# Fitting an antibody to a helix-turn-helix protein

How does an antibody grip a surface where hydrophobic side chains mingle with charges, amides and exposed backbone? Burying a polar group costs it its water, so close packing must come with replacement hydrogen bonds. Our target, a helix-turn-helix motif-containing protein from Leuconostoc, poses this problem across its helices and loops.

Target: MEIVNRVQHYRKQANLTQEKLAQLAHVSRKTINSLEHGHYTPSLLLALQISKILNLDINVIFSIKE

Starting antibody Fv: VH: QVQLVQSGAEVKKPGASVKVSCKAFGYILTDYGMHWVRQAPGQGLEWVGWINPKYGVTRYAQKFQGRVTMTRDTSISTAYMELSRLRSDDTAVYYCARMPYFTKPGLGSWGQGTMVTVSS VL: DIQMTQSPSSVSASVGDRVTIACQASQYIRKYVNWYQQRPGKAPQLLIYKASTLQSGVPSRFSGSGSGTDFTLTINSLQPEDFATYYCQQSYEILLTFGGGTKLEIK

Predicted structure:
Amino acid sequence: MEIVNRVQHYRKQANLTQEKLAQLAHVSRKTINSLEHGHYTPSLLLALQISKILNLDINVIFSIKE
Amino acid sequence: QVQLVQSGAEVKKPGASVKVSCKAFGYILTDYGMHWVRQAPGQGLEWVGWINPKYGVTRYAQKFQGRVTMTRDTSISTAYMELSRLRSDDTAVYYCARMPYFTKPGLGSWGQGTMVTVSS
Amino acid sequence: DIQMTQSPSSVSASVGDRVTIACQASQYIRKYVNWYQQRPGKAPQLLIYKASTLQSGVPSRFSGSGSGTDFTLTINSLQPEDFATYYCQQSYEILLTFGGGTKLEIK
């Protein structure tokens, strides 16, 4: 069981670089990059921050893959 | 009680710019996304763009890219939309509307609208 | 961009009738469609969000259904105040798009 996400899709839609999204979410760019490539499971806090920055329902951005 | 109060009607000549304001009452401006939607006379609703007032992130519909700028001043709870190089087909009512960050993914509160008329 | 195709563009109906309005998305949007009512000269008002959830204060004669790409708004037992234009709108993308609208007119 793992989290699948569309962060890269929506980040690009919002015209944000990985660096800018990381800045707004108070994480490193490496963290955003790892998240987008599926190598990092975000904390609840990070997932909520990204949802707020992008102004999208968290369930639009993140889902669980069985 | 949530209320969005927009600036008054504007009459402009082609080539000019207009800046419409949207003042928020009854909530904290930075707690919701702010969208701008226009409606030409007798026509449907057309999304212009969005600003996240907390972070200043913006995104505009492709047809407005390069001509629209959305801003906010959180100290007076006000969002703005500025449209430049106006032409007659920009004649429309311009609405601001807010959307929650986390729940109710819909435009639940709307301003009263601002008529912008562009005529030579 | 996600296109929202709304039908019919207009409908004539009588008080008491049941009216159904359809909305189709150009791609899969799960349940992220909203419905708005706009009375002449007024701002739109949210009726339904997430396909089927009524906004607070909306009469129970309004209902919504659908998932994926095909959605409907149903008004049971039309009232005089329901004669307005109705719009669907997707919120699956940051770039919002609206259907073309359905004008509901008194017969």

Every structure and shift in binding here comes from a computational model, not from measurement. H: and L: mark heavy- and light-chain residues, and unprefixed residues belong to the target. Numbering is sequential along each chain. Each variant is compared with its parent, the best design so far.

## L:p.Ile94Tyr

Problem: L:Ile94, in CDR-L3, nestles against Tyr10, Gln13, Ala14 and Leu56, its backbone hydrogen-bonding to Gln13. What happens with tyrosine?

Solution: The predicted loss is large. The model cannot place the antibody reliably, perhaps because the ring overfills this space.

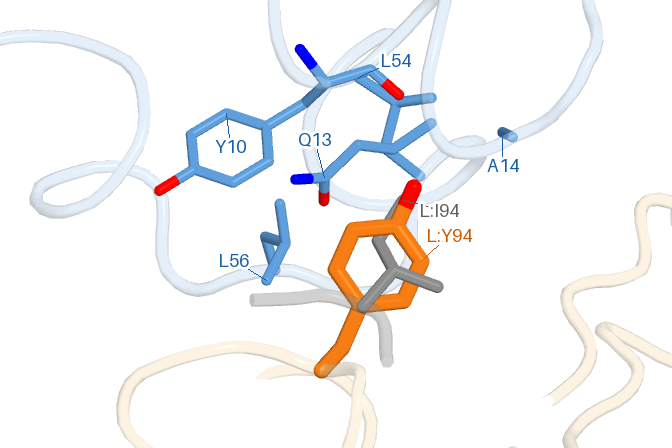
L:p.Ile94Tyr, old side chain gray and new orange, with target Tyr10, Gln13, Ala14 and Leu56 in blue. The close-ups each come from a single predicted structure, whose polar contacts are dashed; the discussion ignores those that don't recur across predictions.

## H:p.Lys54Tyr and H:p.Met99Lys

Problem: H:Lys54, in CDR-H2, lies against the similarly charged Lys52, while H:Met99, in CDR-H3, grazes Asn55. What do tyrosine and lysine, respectively, do?

Solution: Predicted affinity is higher, and this becomes the parent. H:Tyr54 still meets Lys52, and H:Lys99 hydrogen-bonds to the Asn55 backbone. Asn55 also trades a bond with H:Gly33 for one with H:His35. Reduced repulsion and new bonding may both contribute.

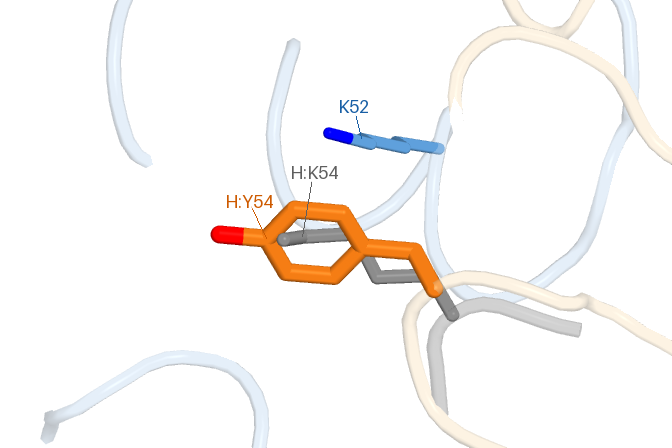
H:p.Lys54Tyr beside Lys52.

## H:p.Phe102Tyr

Problem: H:Phe102, in CDR-H3, covers helical Leu48, Ser51 and Lys52 and bonds backbone to backbone with Ile58. Does adding a hydroxyl matter?

Solution: It brings a predicted gain and is carried forward. Tyrosine retains these contacts except Ser51, so the contacts leave the gain unexplained.

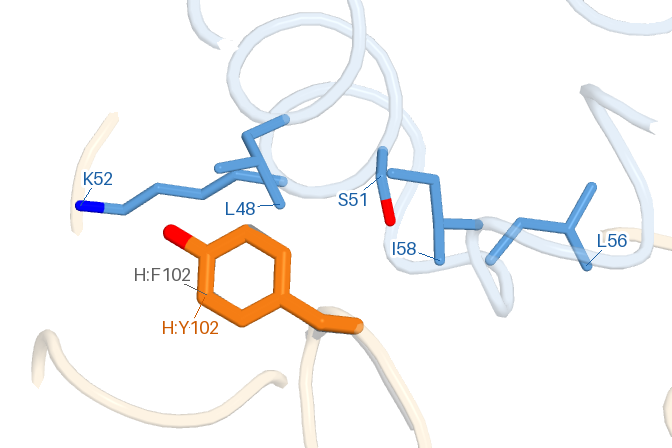
H:p.Phe102Tyr with Leu48, Ser51, Lys52 and Ile58.

## H:p.Lys99Met

Problem: H:Lys99 donates a hydrogen bond to the Asn55 backbone. What if methionine returns?

Solution: The variant is far less likely to bind, by the model. Methionine only brushes Asn55, suggesting that this parent depends on the lysine's bond.

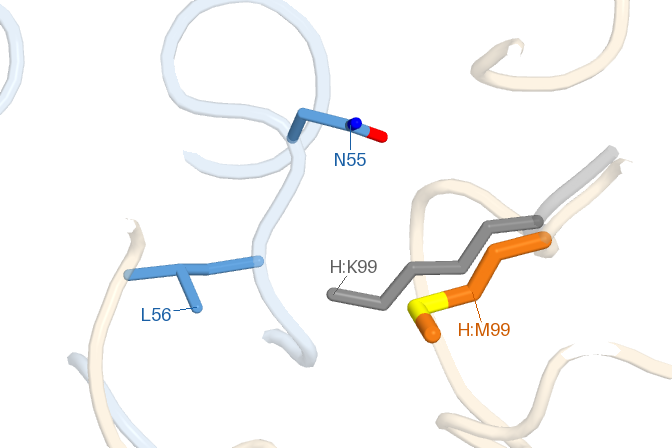
H:p.Lys99Met near Asn55 and Leu56.

## L:p.Ile94Thr

Problem: L:Ile94 now contacts Tyr10, Gln13, Ala14 and Leu54. How does smaller, polar threonine fare?

Solution: Predicted affinity is lower. Threonine adds a hydrogen bond to Gln13 and touches Leu56, but that probably cannot repay the lost hydrophobic packing.

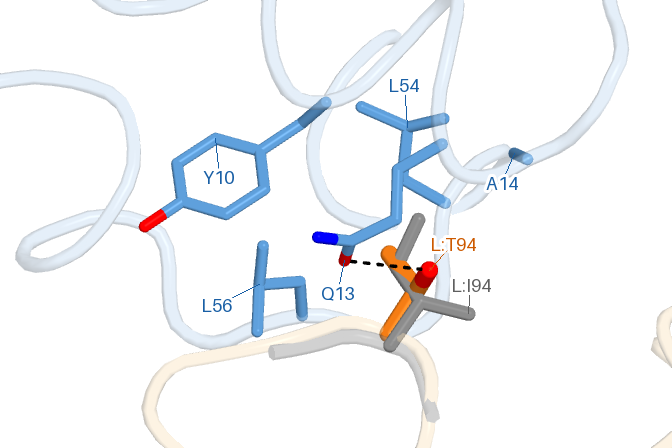
L:p.Ile94Thr among Tyr10, Gln13, Ala14, Leu54 and Leu56.

## H:p.Gly33Thr, H:p.His35Tyr and H:p.Asn52Trp

Problem: In CDR-H1, H:Gly33 skims Asn55 and H:His35 hydrogen-bonds to it. In CDR-H2, H:Asn52 bonds to the backbone of Lys52 and Ile53. What if all three grow?

Solution: A large predicted loss follows. Threonine and tyrosine both bond to Asn55, but H:Trp52 replaces hydrogen bonds with packing, and H:Trp50 loses Leu54 and Asn55. The combined bulk may displace it.

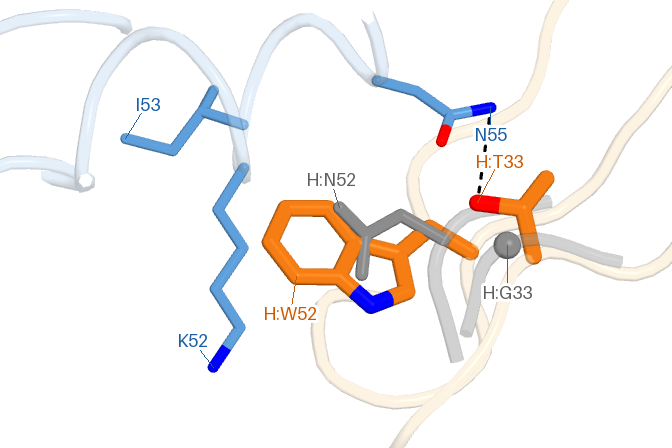
H:p.Asn52Trp and H:p.Gly33Thr with Lys52, Ile53 and Asn55.

## H:p.Tyr54His, H:p.Arg59Tyr and H:p.Pro100Leu

Problem: H:Tyr54 rests on Lys52. H:Arg59, in CDR-H2, bonds to the Gln13 backbone and contacts Ala14 and Asn15. The backbone of H:Pro100, in CDR-H3, bonds to Asn55. How do histidine, tyrosine and leucine compare?

Solution: Predicted affinity is much lower. H:His54 and H:Leu100 make no lasting contact, while H:Tyr59 touches Gln13 and Ala14 without bonding. Any of these losses could contribute.

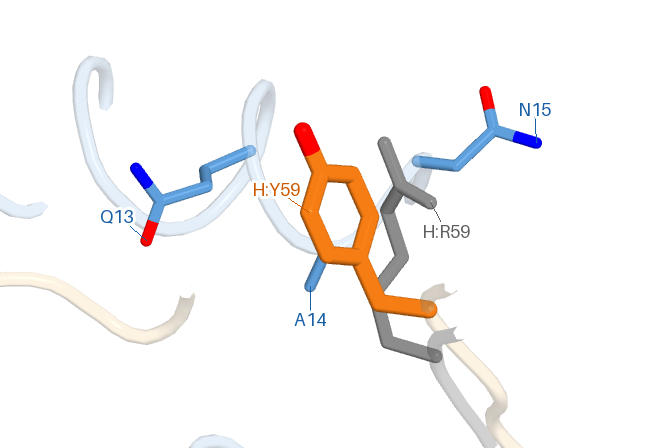
H:p.Arg59Tyr beside Gln13, Ala14 and Asn15.

## H:p.Lys99Ile

Problem: What if branched isoleucine replaces H:Lys99, which bonds to the Asn55 backbone?

Solution: The model predicts a loss. Isoleucine hardly reaches Asn55, and the bonds from H:His35 to Asn55 and H:Tyr101 to Ser51 disappear. Apparently nothing here compensates for the thinner polar network.

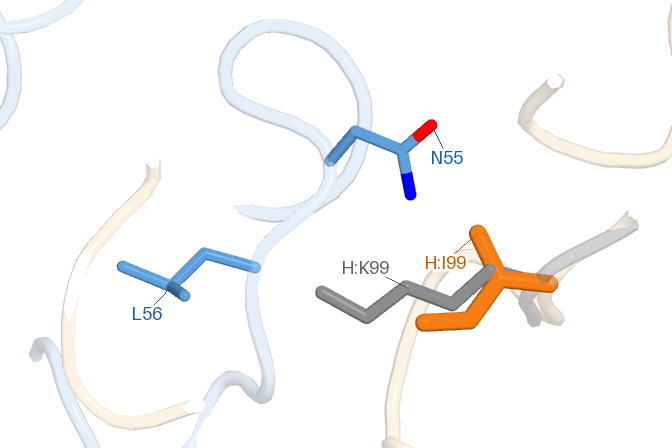
H:p.Lys99Ile near Asn55 and Leu56.

## H:p.Gly33Ala

Problem: H:Gly33 makes only glancing contact with Asn55. What does an added methyl group do?

Solution: Binding is less likely, by the model. Alanine adds little contact, H:Trp50 loses its Asn55 bond, and H:Lys99 switches from that residue's backbone to its side chain. The methyl may nudge its neighbours out of alignment.

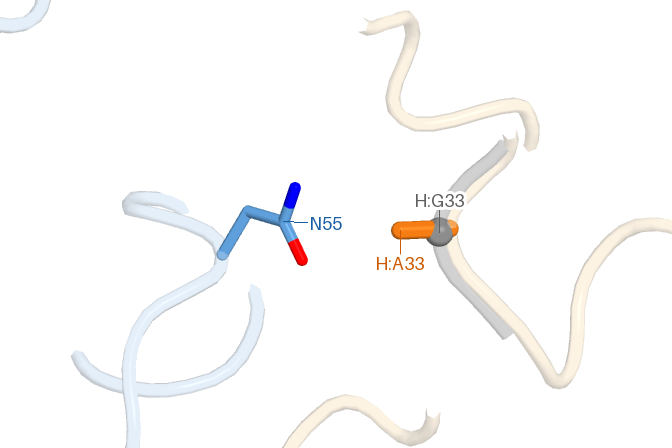
H:p.Gly33Ala beside Asn55.

## H:p.Lys99Met, H:p.Gly108Asp and L:p.Lys31Ile

Problem: H:Lys99 bonds to the Asn55 backbone, whereas H:Gly108, in CDR-H3, and L:Lys31, in CDR-L1, have no consistent target partner. What do methionine, aspartate and isoleucine do together?

Solution: They give a predicted gain and form the new parent. Methionine again only grazes Asn55, but H:Pro105 now contacts Asp57, L:Lys50 forms a salt bridge with it, and L:Ile94 reaches Leu56. Since methionine alone gave a large predicted loss, one or both companions seem to compensate, perhaps by repositioning the loops.

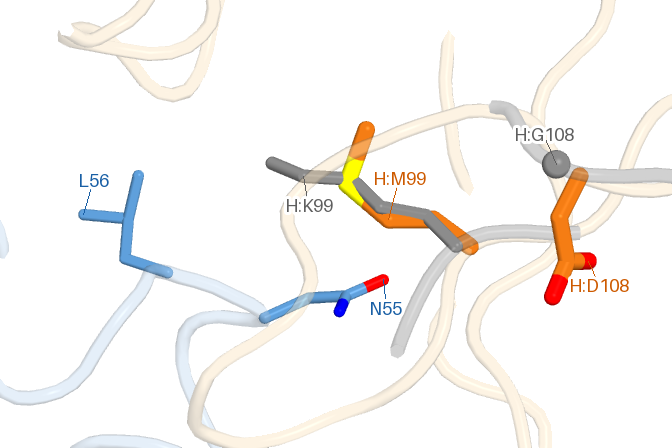
H:p.Lys99Met and H:p.Gly108Asp with Asn55 and Leu56.

## H:p.Tyr54Trp and H:p.Tyr101Thr

Problem: Both tyrosines lean on Lys52, and H:Tyr101, in CDR-H3, also covers Asn55. What if the first grows and the second shrinks?

Solution: Predicted affinity falls steeply. Both replacements touch Lys52 and threonine bonds to Asn55, but H:Pro100 loses its own Asn55 bond. The missing ring may matter, though neither change is isolated.

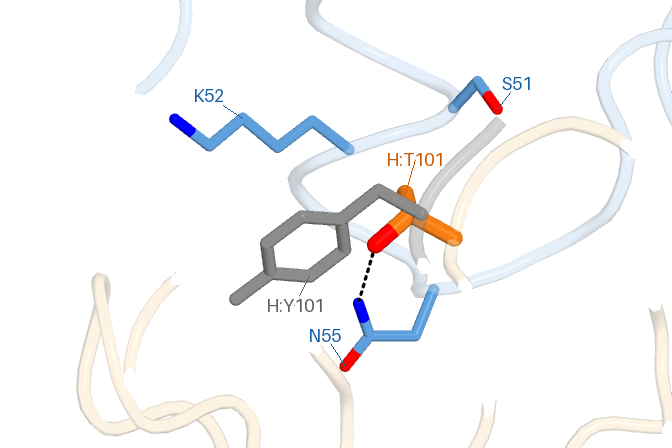
H:p.Tyr101Thr with Ser51, Lys52 and Asn55.

## H:p.Tyr102Asn

Problem: H:Tyr102 lies across Leu48 and Lys52 and pairs backbones with Ile58. How does asparagine compare?

Solution: Predicted affinity is about the same, and the parent stays. Asparagine keeps the Leu48 and Ile58 contacts and hydrogen-bonds to Ser51 and the Leu48 backbone, plausibly offsetting the lost ring.

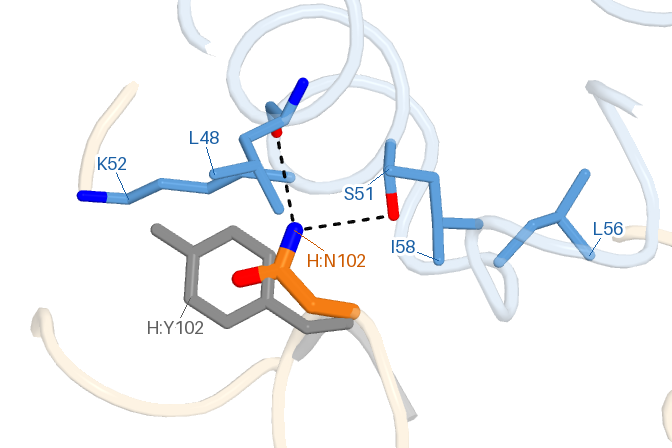
H:p.Tyr102Asn with Leu48, Ser51, Lys52 and Ile58.

## H:p.Trp50Tyr and H:p.Pro100Asn

Problem: H:Trp50, in CDR-H2, presses against Leu54 and Asn55. Both it and the H:Pro100 backbone hydrogen-bond to Asn55. What follows with tyrosine and asparagine?

Solution: The model finds binding far less likely. H:Tyr50 keeps only packing against Asn55, and H:Asn100 disengages. Although H:His35 regains its Asn55 bond, the original pair probably fits this loop more precisely.

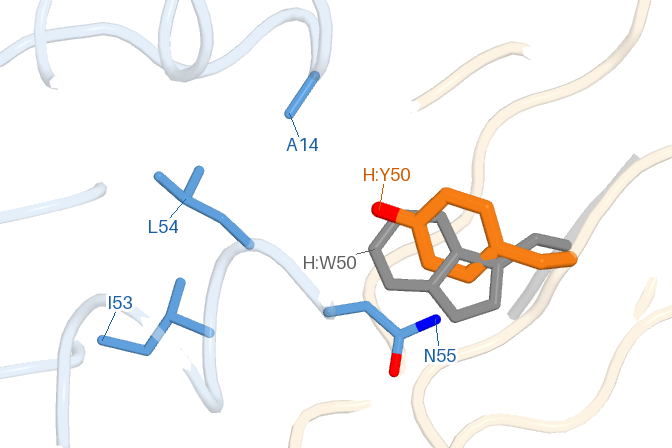
H:p.Trp50Tyr near Leu54 and Asn55.

## L:p.Tyr32Arg

Problem: L:Tyr32, in CDR-L1, hydrogen-bonds to Asp57 and lies against it and Val60. What does positively charged arginine bring?

Solution: It brings a large predicted loss. Arginine forms a salt bridge with Asp57 and still touches Val60, but H:Tyr102 loses its Ile58 bond. Charge pairing seemingly cannot replace the ring's fit.

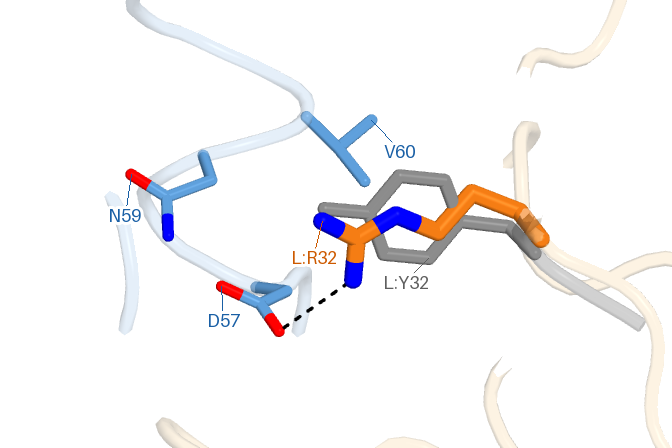
L:p.Tyr32Arg with Asp57, Asn59 and Val60.

## H:p.Tyr102Gly

Problem: H:Tyr102 meets Leu48 and Lys52, and holds Ile58 through its backbone. What happens without a side chain?

Solution: Predicted affinity is lower. Glycine retains only faint contacts and loses the Ile58 bond, perhaps because it loosens the loop and offers neither tyrosine's packing nor asparagine's bonding.

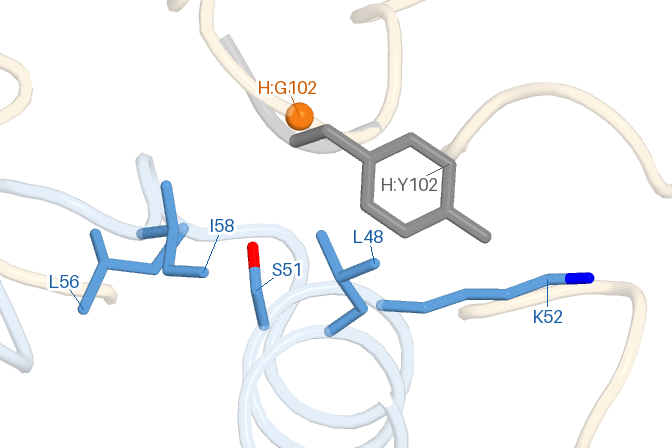
H:p.Tyr102Gly with Leu48, Ser51, Lys52 and Ile58.

## H:p.Asn52Tyr, H:p.Val57Gln and H:p.Arg59Lys

Problem: Within CDR-H2, H:Asn52 bonds to the Lys52 and Ile53 backbone, H:Val57 touches Leu16, and H:Arg59 bonds to the Gln13 backbone. How do tyrosine, glutamine and lysine fare?

Solution: The predicted loss is large, and no dependable binding arrangement emerges. Disrupted backbone recognition is plausible, but there are no reliable contacts to check.

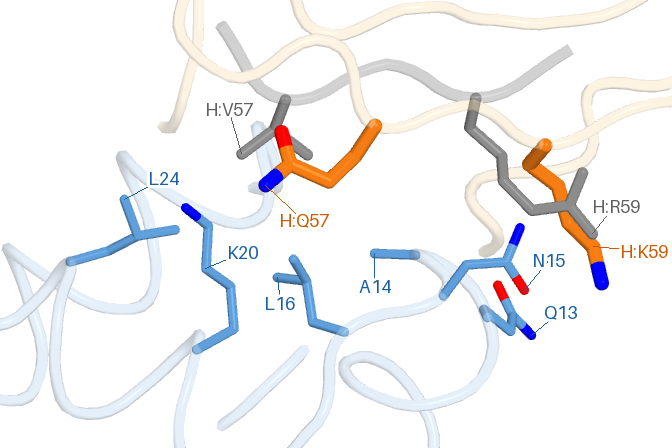
H:p.Arg59Lys and H:p.Val57Gln with Gln13, Asn15 and Leu16.

## H:p.Arg59Ile, L:p.Arg30Asp and L:p.Tyr32Ala

Problem: H:Arg59 and CDR-L1's L:Arg30 bond to the backbones of Gln13 and Asn59, respectively, while L:Tyr32 engages Asp57 and Val60. What do isoleucine, aspartate and alanine do?

Solution: The variant is less likely to bind, by the model. H:Ile59 keeps only Ala14, L:Asp30 loses contact, and L:Ala32 scarcely reaches Val60. A new salt bridge between L:Glu93 and Arg6 may soften the combined cost.

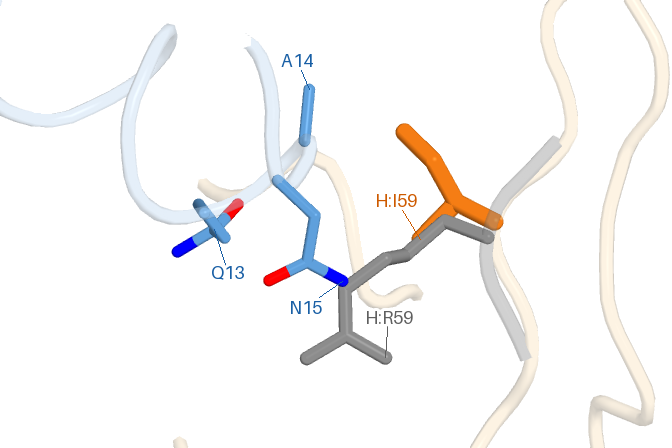
H:p.Arg59Ile beside Gln13, Ala14 and Asn15.

## What does this target want?

The best design carries H:p.Lys54Tyr, H:p.Phe102Tyr, H:p.Gly108Asp and L:p.Lys31Ile, with H:Met99 as at the start. Its interface is confidently modelled, and its predicted affinity is far higher than the starting design's.

Final Fv: VH: QVQLVQSGAEVKKPGASVKVSCKAFGYILTDYGMHWVRQAPGQGLEWVGWINPYYGVTRYAQKFQGRVTMTRDTSISTAYMELSRLRSDDTAVYYCARMPYYTKPGLDSWGQGTMVTVSS VL: DIQMTQSPSSVSASVGDRVTIACQASQYIRIYVNWYQQRPGKAPQLLIYKASTLQSGVPSRFSGSGSGTDFTLTINSLQPEDFATYYCQQSYEILLTFGGGTKLEIK

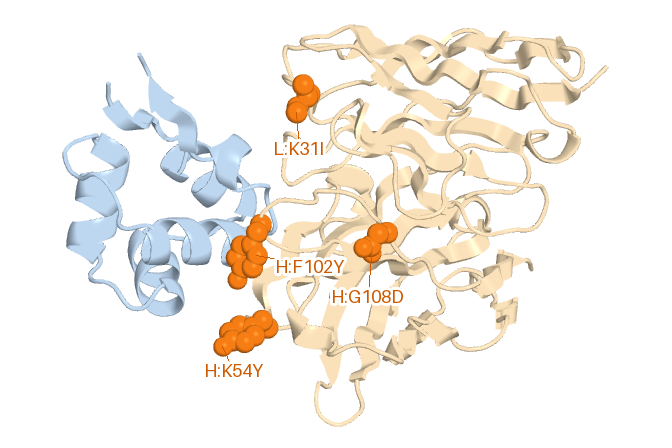
The final complex, target pale blue and antibody pale orange, with side chains differing from the start as orange spheres.

The predictions favor a close fit around the target's Asn55 to Asp57 loop: aromatic H:Trp50, H:Tyr101 and L:Tyr32, the H:Pro100 backbone, and tiny H:Gly33. Beside these, they favor hydrogen-bond donors for exposed backbone, as in H:Asn52 and H:Arg59. Of all these positions, only H:Gly33 and L:Tyr32 are tested alone.

On the helices, the model prefers compact, hydrophobic L:Ile94 and a side chain at H:102 that packs or hydrogen-bonds, as tyrosine and asparagine do. Uncharged H:Tyr54 appears to suit Lys52. The choice at H:99 depends on context, with lysine preferred in one parent and methionine serving alongside H:Asp108 and L:Ile31.

The predictions argue against crowding Asn55, putting tyrosine or threonine at L:94, stripping H:102 to glycine, and trading a well-fitted ring for a salt bridge.